# Mutating an antibody Fv against decapod Cu-Zn superoxide dismutase

The target is Cu-Zn superoxide dismutase from Decapoda: MYAKCDLQPNVDVPESTVGGSIVISQLRGGKGPVYFDLKLSGFDVASTGRIHGFHVHERAVTDGSCGSTGGHFNPHGQTHGAQDASVRHVGDLGNIEVDENGNLDGHIVTDRLVAFSGPNNIISKAIVVHAGEDDLGLGGDSGSPATGNAGGRLACCNIHIKVVPYFRFKG

The starting Fv, with its heavy chain (HC) and light chain (LC) each numbered sequentially, is: VH: QVQLQESGPGLVKPSETLSLTCTVSGYSITKGYSWNWIRQPFGKGLEWMGYINYKGKIDFNPSLKNRVTISRDTSKNQFSLKLSSVTAADTAVYYCARAESPPKLVYWGQGTTVTVSS VL: DIQMTQSPSSLSASVGDRVTITCRASQDIEKLLNWYQQKPGKAPKLLIYYANHLQSGVPSRFSGSGSGTDYTFTISSLQPEDIATYFCQQSFEAPFTFGGGTKLEIK

A model of the two together, with the target as the first chain:
């Protein structure tokens, strides 16, 4: 099963040129890990550095504003954590690292908690790439268990399922 | 196995600087986690003093922040505590510990006793 | 600073008893509450994290519960080796404050 997220700059951050494509797959009939295949560009490394929080947010983008996506996708009411933590938001996918030119190509984020069905279903949610680095819940201030202190939102996209055409039979 | 071991002088004179080092084996202090100092006066409770995390970010207990310095030597895989202008109230067992997410102190050193006395 | 009020400060119980220790935080700590066991002359040992998650290798007679400001630690059937001082600790925000401790003795 496949999904896609066409990452676009946040309209609220006029200087952001961050964008790209994210192809998302889950194999083995929906029982295996979910893979995010990233092809991103447009990061201003001098301004925002190379390490950026990468999260699924609870709502879809409705107006090009990444603020409209709400907080991290958190269907189980837990605090923010690293991707491999026993306590985390479902949408907590850690950090990505771009090269010196602000590009990331061929990198795959793998996660075993997100899904394409059930309570952890990320279809119709948004991916948000943050301006700062996610502290993975270890920051030591009250912001850390809430958001990982990843900062503003550079770009976002809606996660759309890629469906196989089907034929409707009318009797 | 991850192990932490405190070292430093056991006796420090009043007004001087207490200096301790935690040597970490089995994990690189730059690869993850936060690296913490905790102290415990005899027969009393535990006090978190501060940390340095894997990226080098430092934070301190506000009650101690003008006296506390935390640093690291990544080539020796060590992190260190300095507490200036000590008094008898700083006599305690000092522990180093690794915090893991969600924040919890999983690996502790054995502790080292520091006595502040003339 | 978040104040942690732990009670009782000491208690005495018999082998096989159910033992309960409580901690109250001065504000909501969102289940970021740990429990440690400390035997004389030793460093604290983590037993429970995130209010109710058992640390690896810790016997199942230990458990935790709670949310918001009120948290409880339980030993379901006290064993002789459980003689220790127990501490709660909030890990929601620095400074990461500990409760005052509960000294547990066997009758």
């Amino acid at each position: 099963m496949y999904a896609k997220c066409d990452l676009q700059p946040n309209v609220d951050v006029p200087e952001s040129t961050v964008g790209g494509s994210i192809v998302i797959s889950q194999l083995r009939g929906g029982k295996g890990p979910v893979y995010f295949d990233l092809k991103l560009s447009g990061f201003d490394v001098a301004s925002t550095g190379r390490i950026h929080g990468f999260h699924v947010h609870e709502r879809a983008v409705t107006d090009g504003s990444c603020g409209s996506t709400g907080g991290h996708f958190n269907p189980h009411g837990q605090t923010h954590g690293a991707q491999d933590a026993s306590v985390r938001h479902v949408g907590d996918l850690g950090n990505i690292e771009v090269d010196e030119n602000g590009n990331l190509d061929g990198h795959i984020v793998t996660d075993r908690l997100v899904a394409f069905s059930g309570p952890n279903n990320i279809i119709s949610k948004a991916i948000v790439v943050h301006a700062g680095e996610d502290d993975l819940g270890l920051g030591g201030d009250s912001g850390s268990p809430a958001t990982g202190n990843a900062g503003g939102r550079l770009a976002c996209c809606n996660i759309h399922i890629k469906v196989v055409p089907y034929f409707r039979f009318k009797g | 196995q991850v192990q932490l071991q405190e070292s430093g002088p056991g006796l420090v004179k009043p007004s001087e600087t207490l200096s301790l080092t935690c040597t970490v084996s089995g994990y690189s202090i730059t690869k993850g986690y936060s690296w913490n100092w905790i102290r415990q006066p005899f027969g009393k409770g535990l006090e978190w003093m501060g940390y340095i995390n894997y990226k080098g970010k430092i934070d301190f207990n506000p009650s101690l922040k003008n006296r506390v310095t935390i640093s690291r030597d990544t080539s020796k895989n060590q992190f260190s505590l300095k507490l200036s202008s000590v008094t008898a109230a700083d006599t305690a067992v000092y522990y180093c510990a690794r915090a893991e997410s969600p924040p919890k102190l999983v690996y502790w050193g054995q502790g080292t006793t520091v006595t502040v006395s003339s | 600073d978040i104040q942690m009020t732990q009670s009782p400060s000491s208690l005495s119980a018999s082998v096989g008893d159910r033992v309960t220790i409580t901690c109250r935080a001065s504000q909501d700590i969102e289940k970021l509450l740990n429990w440690y066991q400390q035997k004389p002359g030793k460093a604290p040992k983590l037993l429970i994290y995130y209010a109710n998650h058992l640390q690896s290798g810790v016997p199942s007679r230990f458990s935790g519960s709670g949310s918001g400001t009120d948290y409880t630690f339980t030993i379901s059937s006290l064993q002789p080796e459980d003689i220790a001082t127990y501490f709660c600790q909030q890990s929601f925000e620095a400074p990461f404050t500990f409760g005052g401790g509960t000294k547990l003795e066997i009758k």

Every structure and effect described here is a prediction, and none comes from a measurement.

## Mutant 1: HC position 103

The mutation is P to L at position 103 in CDR-H3, where the proline rests against target L138. It is predicted to diminish binding sharply, so the starting design remains the incumbent. No reliable bound arrangement emerges. Proline restricts the backbone, so it may be shaping the loop as well as supplying a contact.

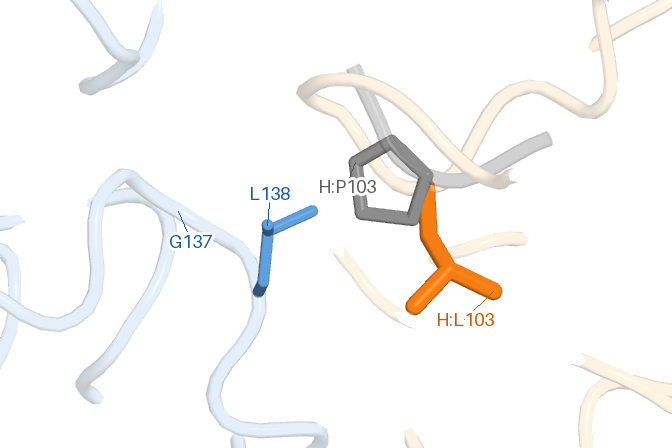
HC P to L at position 103 beside target G137 and L138, with the old side chain gray, the new one orange and target residues blue. Only one of the repeated predictions is pictured each time, with dashes for its possible hydrogen bonds; the text follows the consensus of the predictions, so the two can differ.

## Mutant 2: LC position 32

LC L32 in CDR-L1 lies against target P145. With L to D at position 32, the Fv is predicted to bind far more weakly, and leucine stays. The mutant cannot be placed with confidence. A likely reason is that aspartate pays heavily for shedding water beside a nonpolar proline ring.

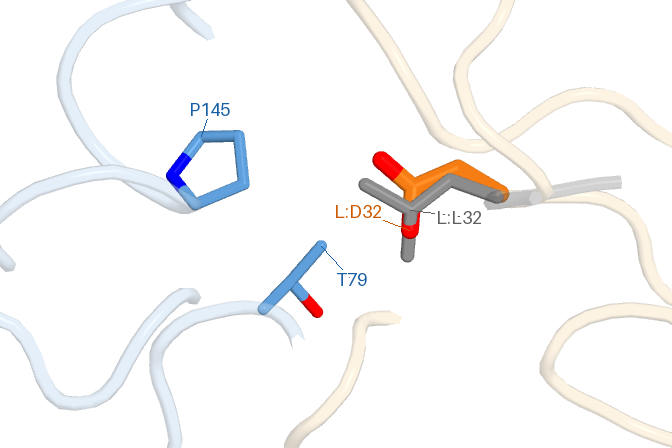
LC L to D at position 32, with target T79 and P145.

## Mutant 3: HC positions 54 and 55

Two CDR-H2 mutations come together: Y to W at position 54 and K to T at position 55. The tyrosine only grazes target E133, D134 and L136, while the lysine lies against E133 and forms a salt bridge with it. The pair is predicted to boost binding, making this the incumbent.

HC W54 hydrogen bonds to target E133 and packs against D135 and L136. HC T55 hardly reaches E133, and LC E93 loses its packing against target D141. The tryptophan's contacts may outweigh the lost salt bridge, but neither mutation can be credited alone.

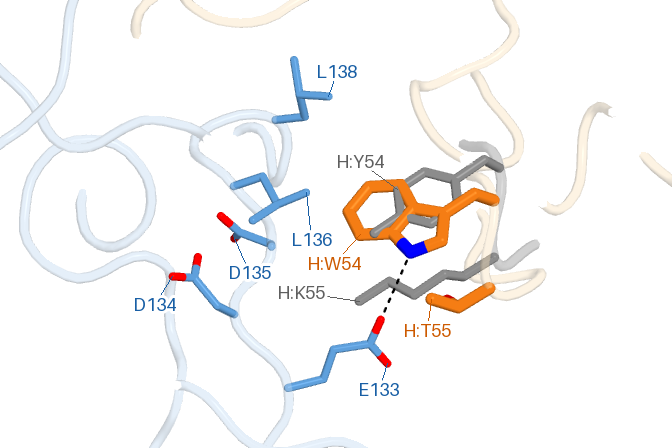
HC Y to W at position 54 and K to T at position 55, with target E133, D134, D135, L136 and L138.

## Mutant 4: LC position 93

E to K at position 93 reverses a charge in CDR-L3, where the glutamate now just brushes target G140, D141 and S142. Predicted binding is essentially unchanged, so the incumbent stands. The lysine skims G140 and D141 without forming a salt bridge, which suggests that merely being near an opposite charge is not enough.

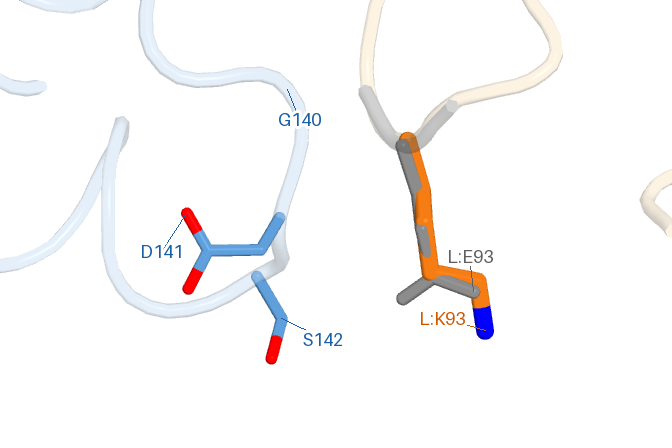
LC E to K at position 93, near target G140, D141 and S142.

## Mutant 5: HC position 54

W to N at position 54 replaces the ring that hydrogen bonds to target E133 and covers D135 and L136. This mutant is predicted to bind more weakly and is dropped. Asparagine makes no lasting target contact, probably because it is too small and polar to replace that packing surface.

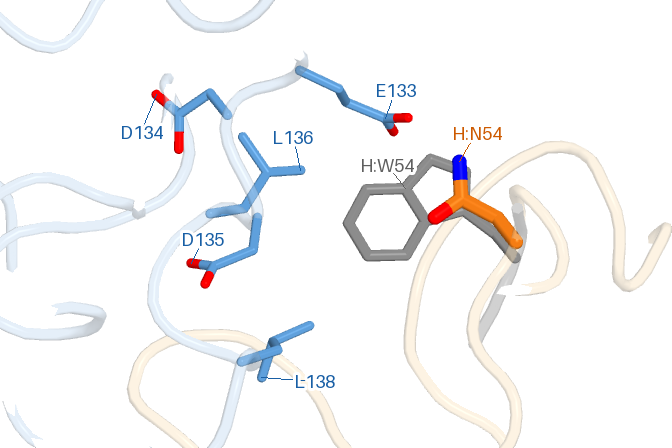
HC W to N at position 54, with target E133, D135 and L136.

## Mutant 6: LC position 30

LC E30 in CDR-L1 makes only glancing contact with target T79. The mutation, E to K at position 30, is predicted to boost binding and joins the incumbent. Lysine touches T79 just as lightly, but LC L32 now packs against that residue. A small loop adjustment or a better charge match to this acidic target surface could be responsible.

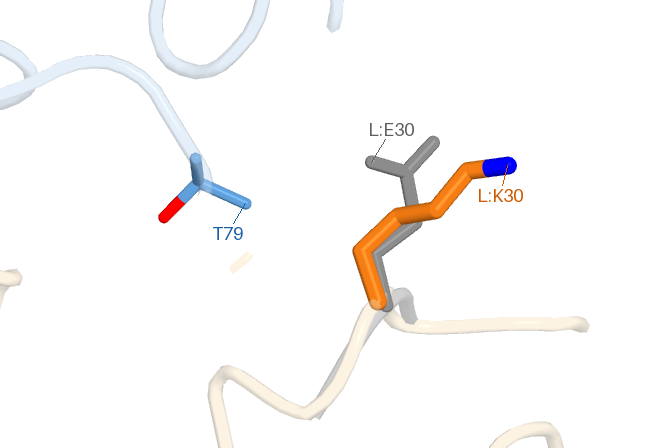
LC E to K at position 30, beside target T79.

## Mutant 7: HC position 101

Next is S to V at position 101 in CDR-H3. The serine hydrogen bonds to the backbone of target A82 and L136 and sits against L138. The mutant is predicted to bind much more weakly, so serine stays. No dependable complex is modelled, plausibly because valine removes the hydroxyl and adds a branch where space is limited.

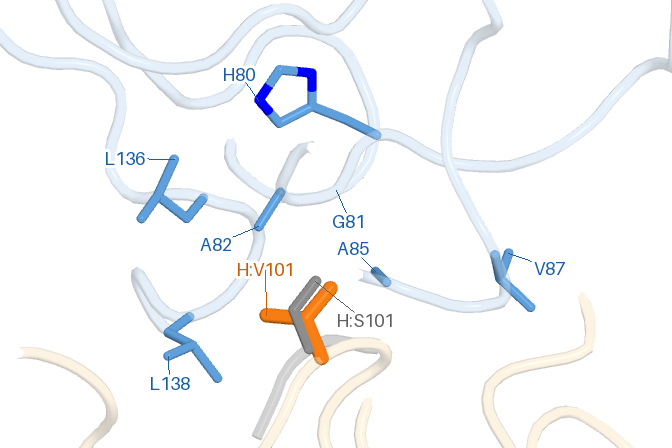
HC S to V at position 101, among target residues including A82, L136 and L138.

## Mutant 8: HC position 33

Y to I at position 33 changes a CDR-H1 residue in marginal contact with target L138. It is predicted to diminish binding and is not kept. The isoleucine's contact is equally marginal, but HC P103 stops packing against L138. The tyrosine may therefore help indirectly, by supporting CDR-H3.

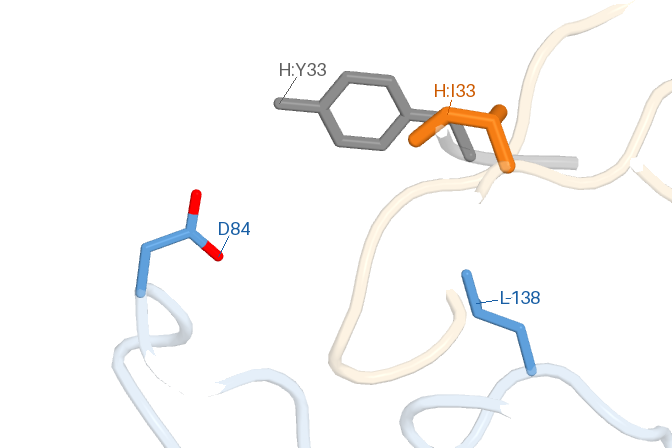
HC Y to I at position 33, with target D84 and L138.

## Mutant 9: HC position 101

S to W at position 101 again replaces the serine that links the backbone of target A82 and L136 and contacts L138. Far weaker binding is predicted, and the incumbent holds. As with valine, no convincing placement is found. Both residues are larger than serine and lack its hydroxyl, so crowding, lost hydrogen bonds or both could be the cause.

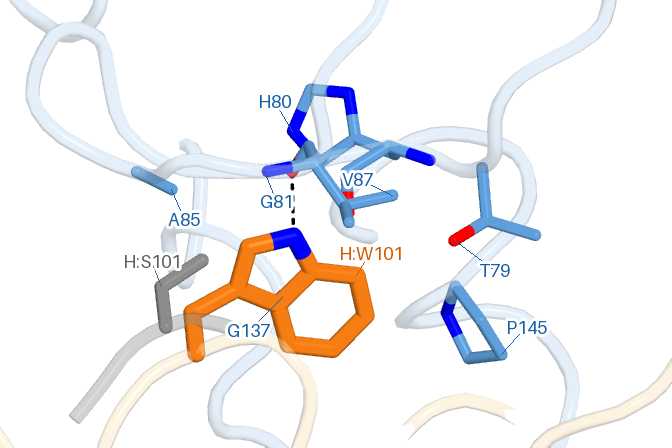
HC S to W at position 101, among target residues including H80, G81, V87 and G137.

## Mutant 10: HC position 51

HC Y51 in CDR-H2 hydrogen bonds to the backbone of target G139. Y to N at position 51 leaves predicted binding about level, and tyrosine is retained. Asparagine has no persistent target contact, and LC Y50 loses its packing against target T79. The contacts do not explain why these losses are tolerated.

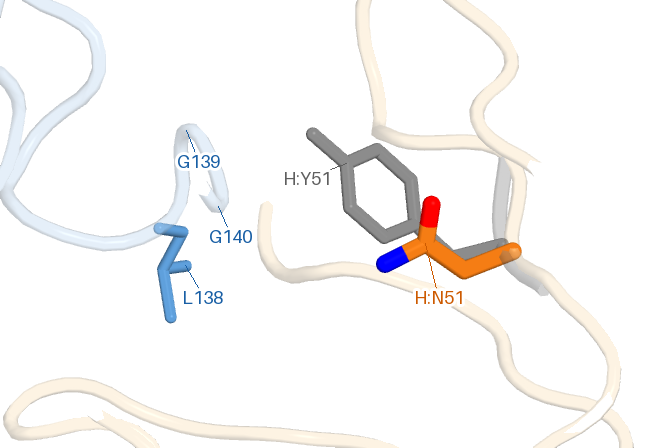
HC Y to N at position 51, with target L138, G139 and G140.

## Mutant 11: LC position 49

Y to H at position 49 alters a framework residue that hydrogen bonds to target S86. The mutant is predicted to bind about as tightly as the incumbent, which stays. Histidine preserves the bond to S86, although LC Y50 no longer packs against target T79. Either polar ring seems able to serve here.

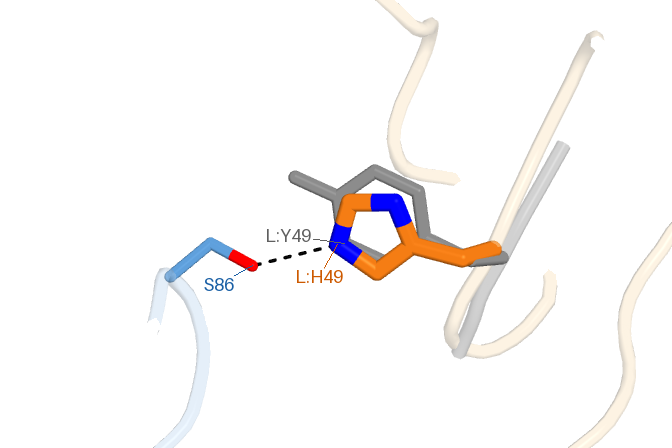
LC Y to H at position 49, beside target S86.

## Mutant 12: HC position 99

HC A99 in CDR-H3 scarcely reaches target L138. With A to V at position 99, the Fv is predicted to bind more tightly and becomes the incumbent. Valine also makes only faint contact with L138, so the contacts offer no clear explanation. Its extra bulk might steady the base of the loop.

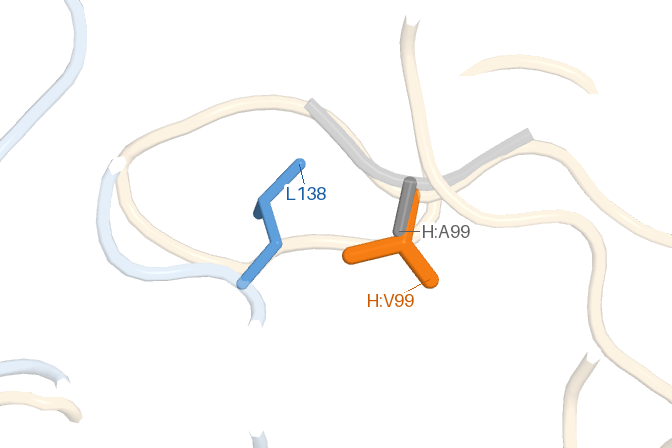
HC A to V at position 99, near target L138.

## Mutant 13: LC position 50

Y to Q at position 50 removes a CDR-L2 tyrosine that lies against target T79 and V87 and hydrogen bonds to the T79 backbone. The mutation is predicted to diminish binding greatly and is discarded. The mutant has no trustworthy bound structure. Glutamine can form hydrogen bonds, but it presumably cannot replace the ring's broad, rigid face.

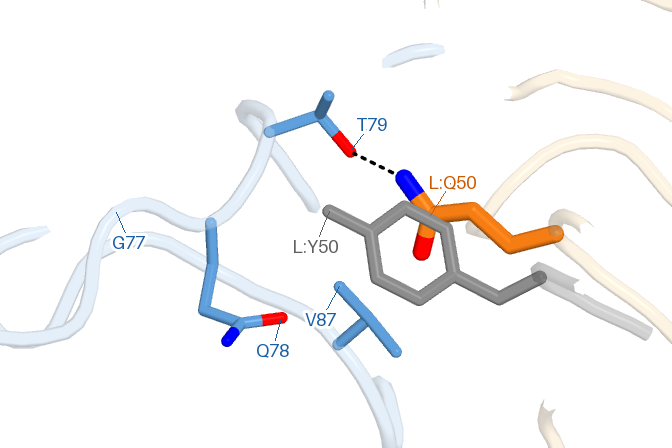
LC Y to Q at position 50, with target G77, Q78, T79 and V87.

## Mutant 14: LC position 32

LC L32 now packs against both target T79 and P145, and the mutation is L to F at position 32. The result is predicted to bind far more weakly, so leucine remains.

Phenylalanine keeps both contacts, and HC T55 gains packing against target E133. However, LC Y50 loses its packing against target T79, as does LC F92 against target S142. The larger ring may displace its neighbors. Together with the aspartate result, this suggests that both size and nonpolar character matter.

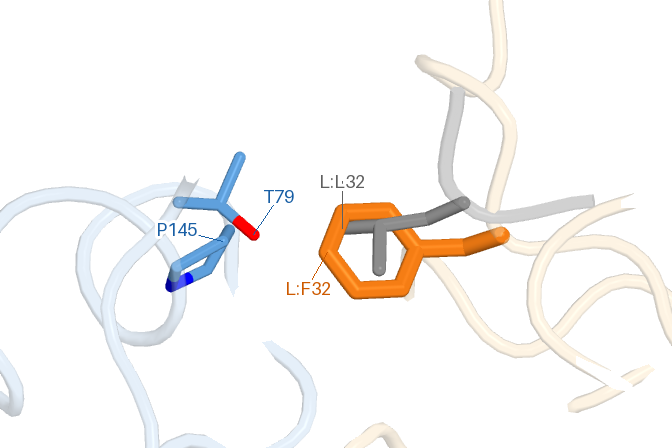
LC L to F at position 32, with target T79 and P145.

## Mutant 15: HC position 34

S to D at position 34 changes a CDR-H1 serine that sits against target L138. This is predicted to diminish binding severely, leaving the incumbent in place. The mutant's position on the target is uncertain, but a larger, charged side chain would probably be costly to bury beside leucine.

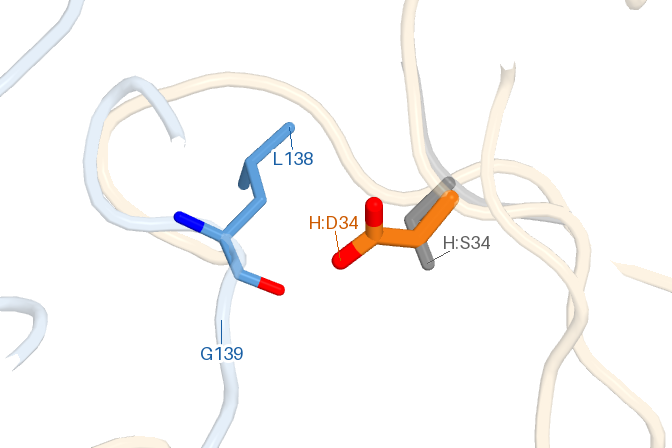
HC S to D at position 34, laid onto the earlier design's pose, with target L138 and G139.

## Mutant 16: HC position 54

HC W54 hydrogen bonds to target E133 and at this stage packs against D135, L136 and L138. W to L at position 54 is predicted to boost binding, and the mutant becomes the incumbent.

Leucine gives up the hydrogen bond but keeps the packing. Nearby, HC Y51 gains packing against target G140, HC N53 hydrogen bonds to the backbone of target L138, and HC T55 settles against target E133. Leucine plausibly supplies the nonpolar surface that asparagine lacks, while letting CDR-H2 sit closer than a bulky aromatic ring allows.

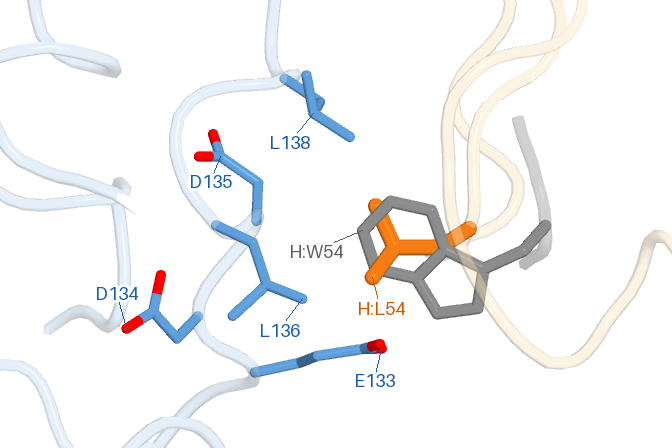
HC W to L at position 54, with target E133, D135, L136 and L138.

## The final design

Mutant 16 is the best design overall: VH: QVQLQESGPGLVKPSETLSLTCTVSGYSITKGYSWNWIRQPFGKGLEWMGYINLTGKIDFNPSLKNRVTISRDTSKNQFSLKLSSVTAADTAVYYCARVESPPKLVYWGQGTTVTVSS VL: DIQMTQSPSSLSASVGDRVTITCRASQDIKKLLNWYQQKPGKAPKLLIYYANHLQSGVPSRFSGSGSGTDYTFTISSLQPEDIATYFCQQSFEAPFTFGGGTKLEIK

Relative to the start, its HC carries Y to L at position 54, K to T at position 55 and A to V at position 99, and its LC carries E to K at position 30. It is predicted to bind far more tightly than the starting Fv, with a confidently modelled interface.

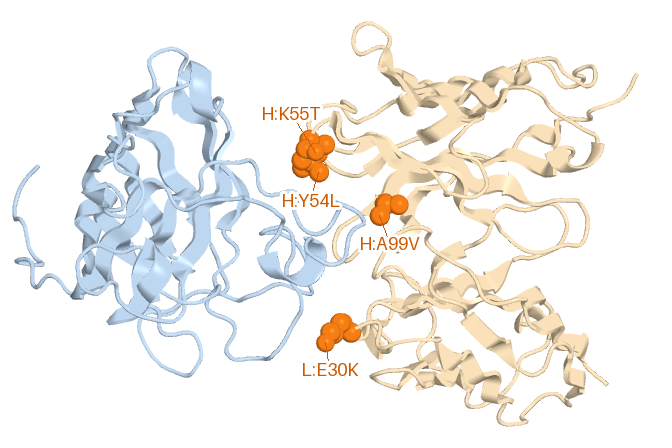
The whole final complex, with the target pale blue, the binder pale orange and side chains that differ from the start as orange spheres.

## What this target wants from a binder

The predictions favor a close fit around the target loop containing L138. That means small, uncharged serines at HC 34 and HC 101, the latter bonding to the target backbone, and a medium-sized nonpolar residue at HC 54. HC Y33, V99 and P103 are also preferred, possibly for supporting loop shape. HC T55 packs against target E133 and D135, though its contribution is never isolated.

On the LC, the predictions favor an aromatic Y50 against target T79 and V87, an aliphatic L32 against target T79 and P145, and lysine over glutamate at position 30. LC 49, LC 93 and HC 51 each tolerate the one alternative tried.

Other modelled contacts are untested by mutation. HC K57 forms a salt bridge with target D141, while HC P102 and LC H53 rest on target V87. LC F92 covers target S142 and P145, and LC A94 and F96 engage target G140.

The predictions argue against aspartate at LC 32 or HC 34, extra bulk at HC 101 or LC 32, a short polar residue at HC 54, and giving up the LC Y50 ring or HC P103.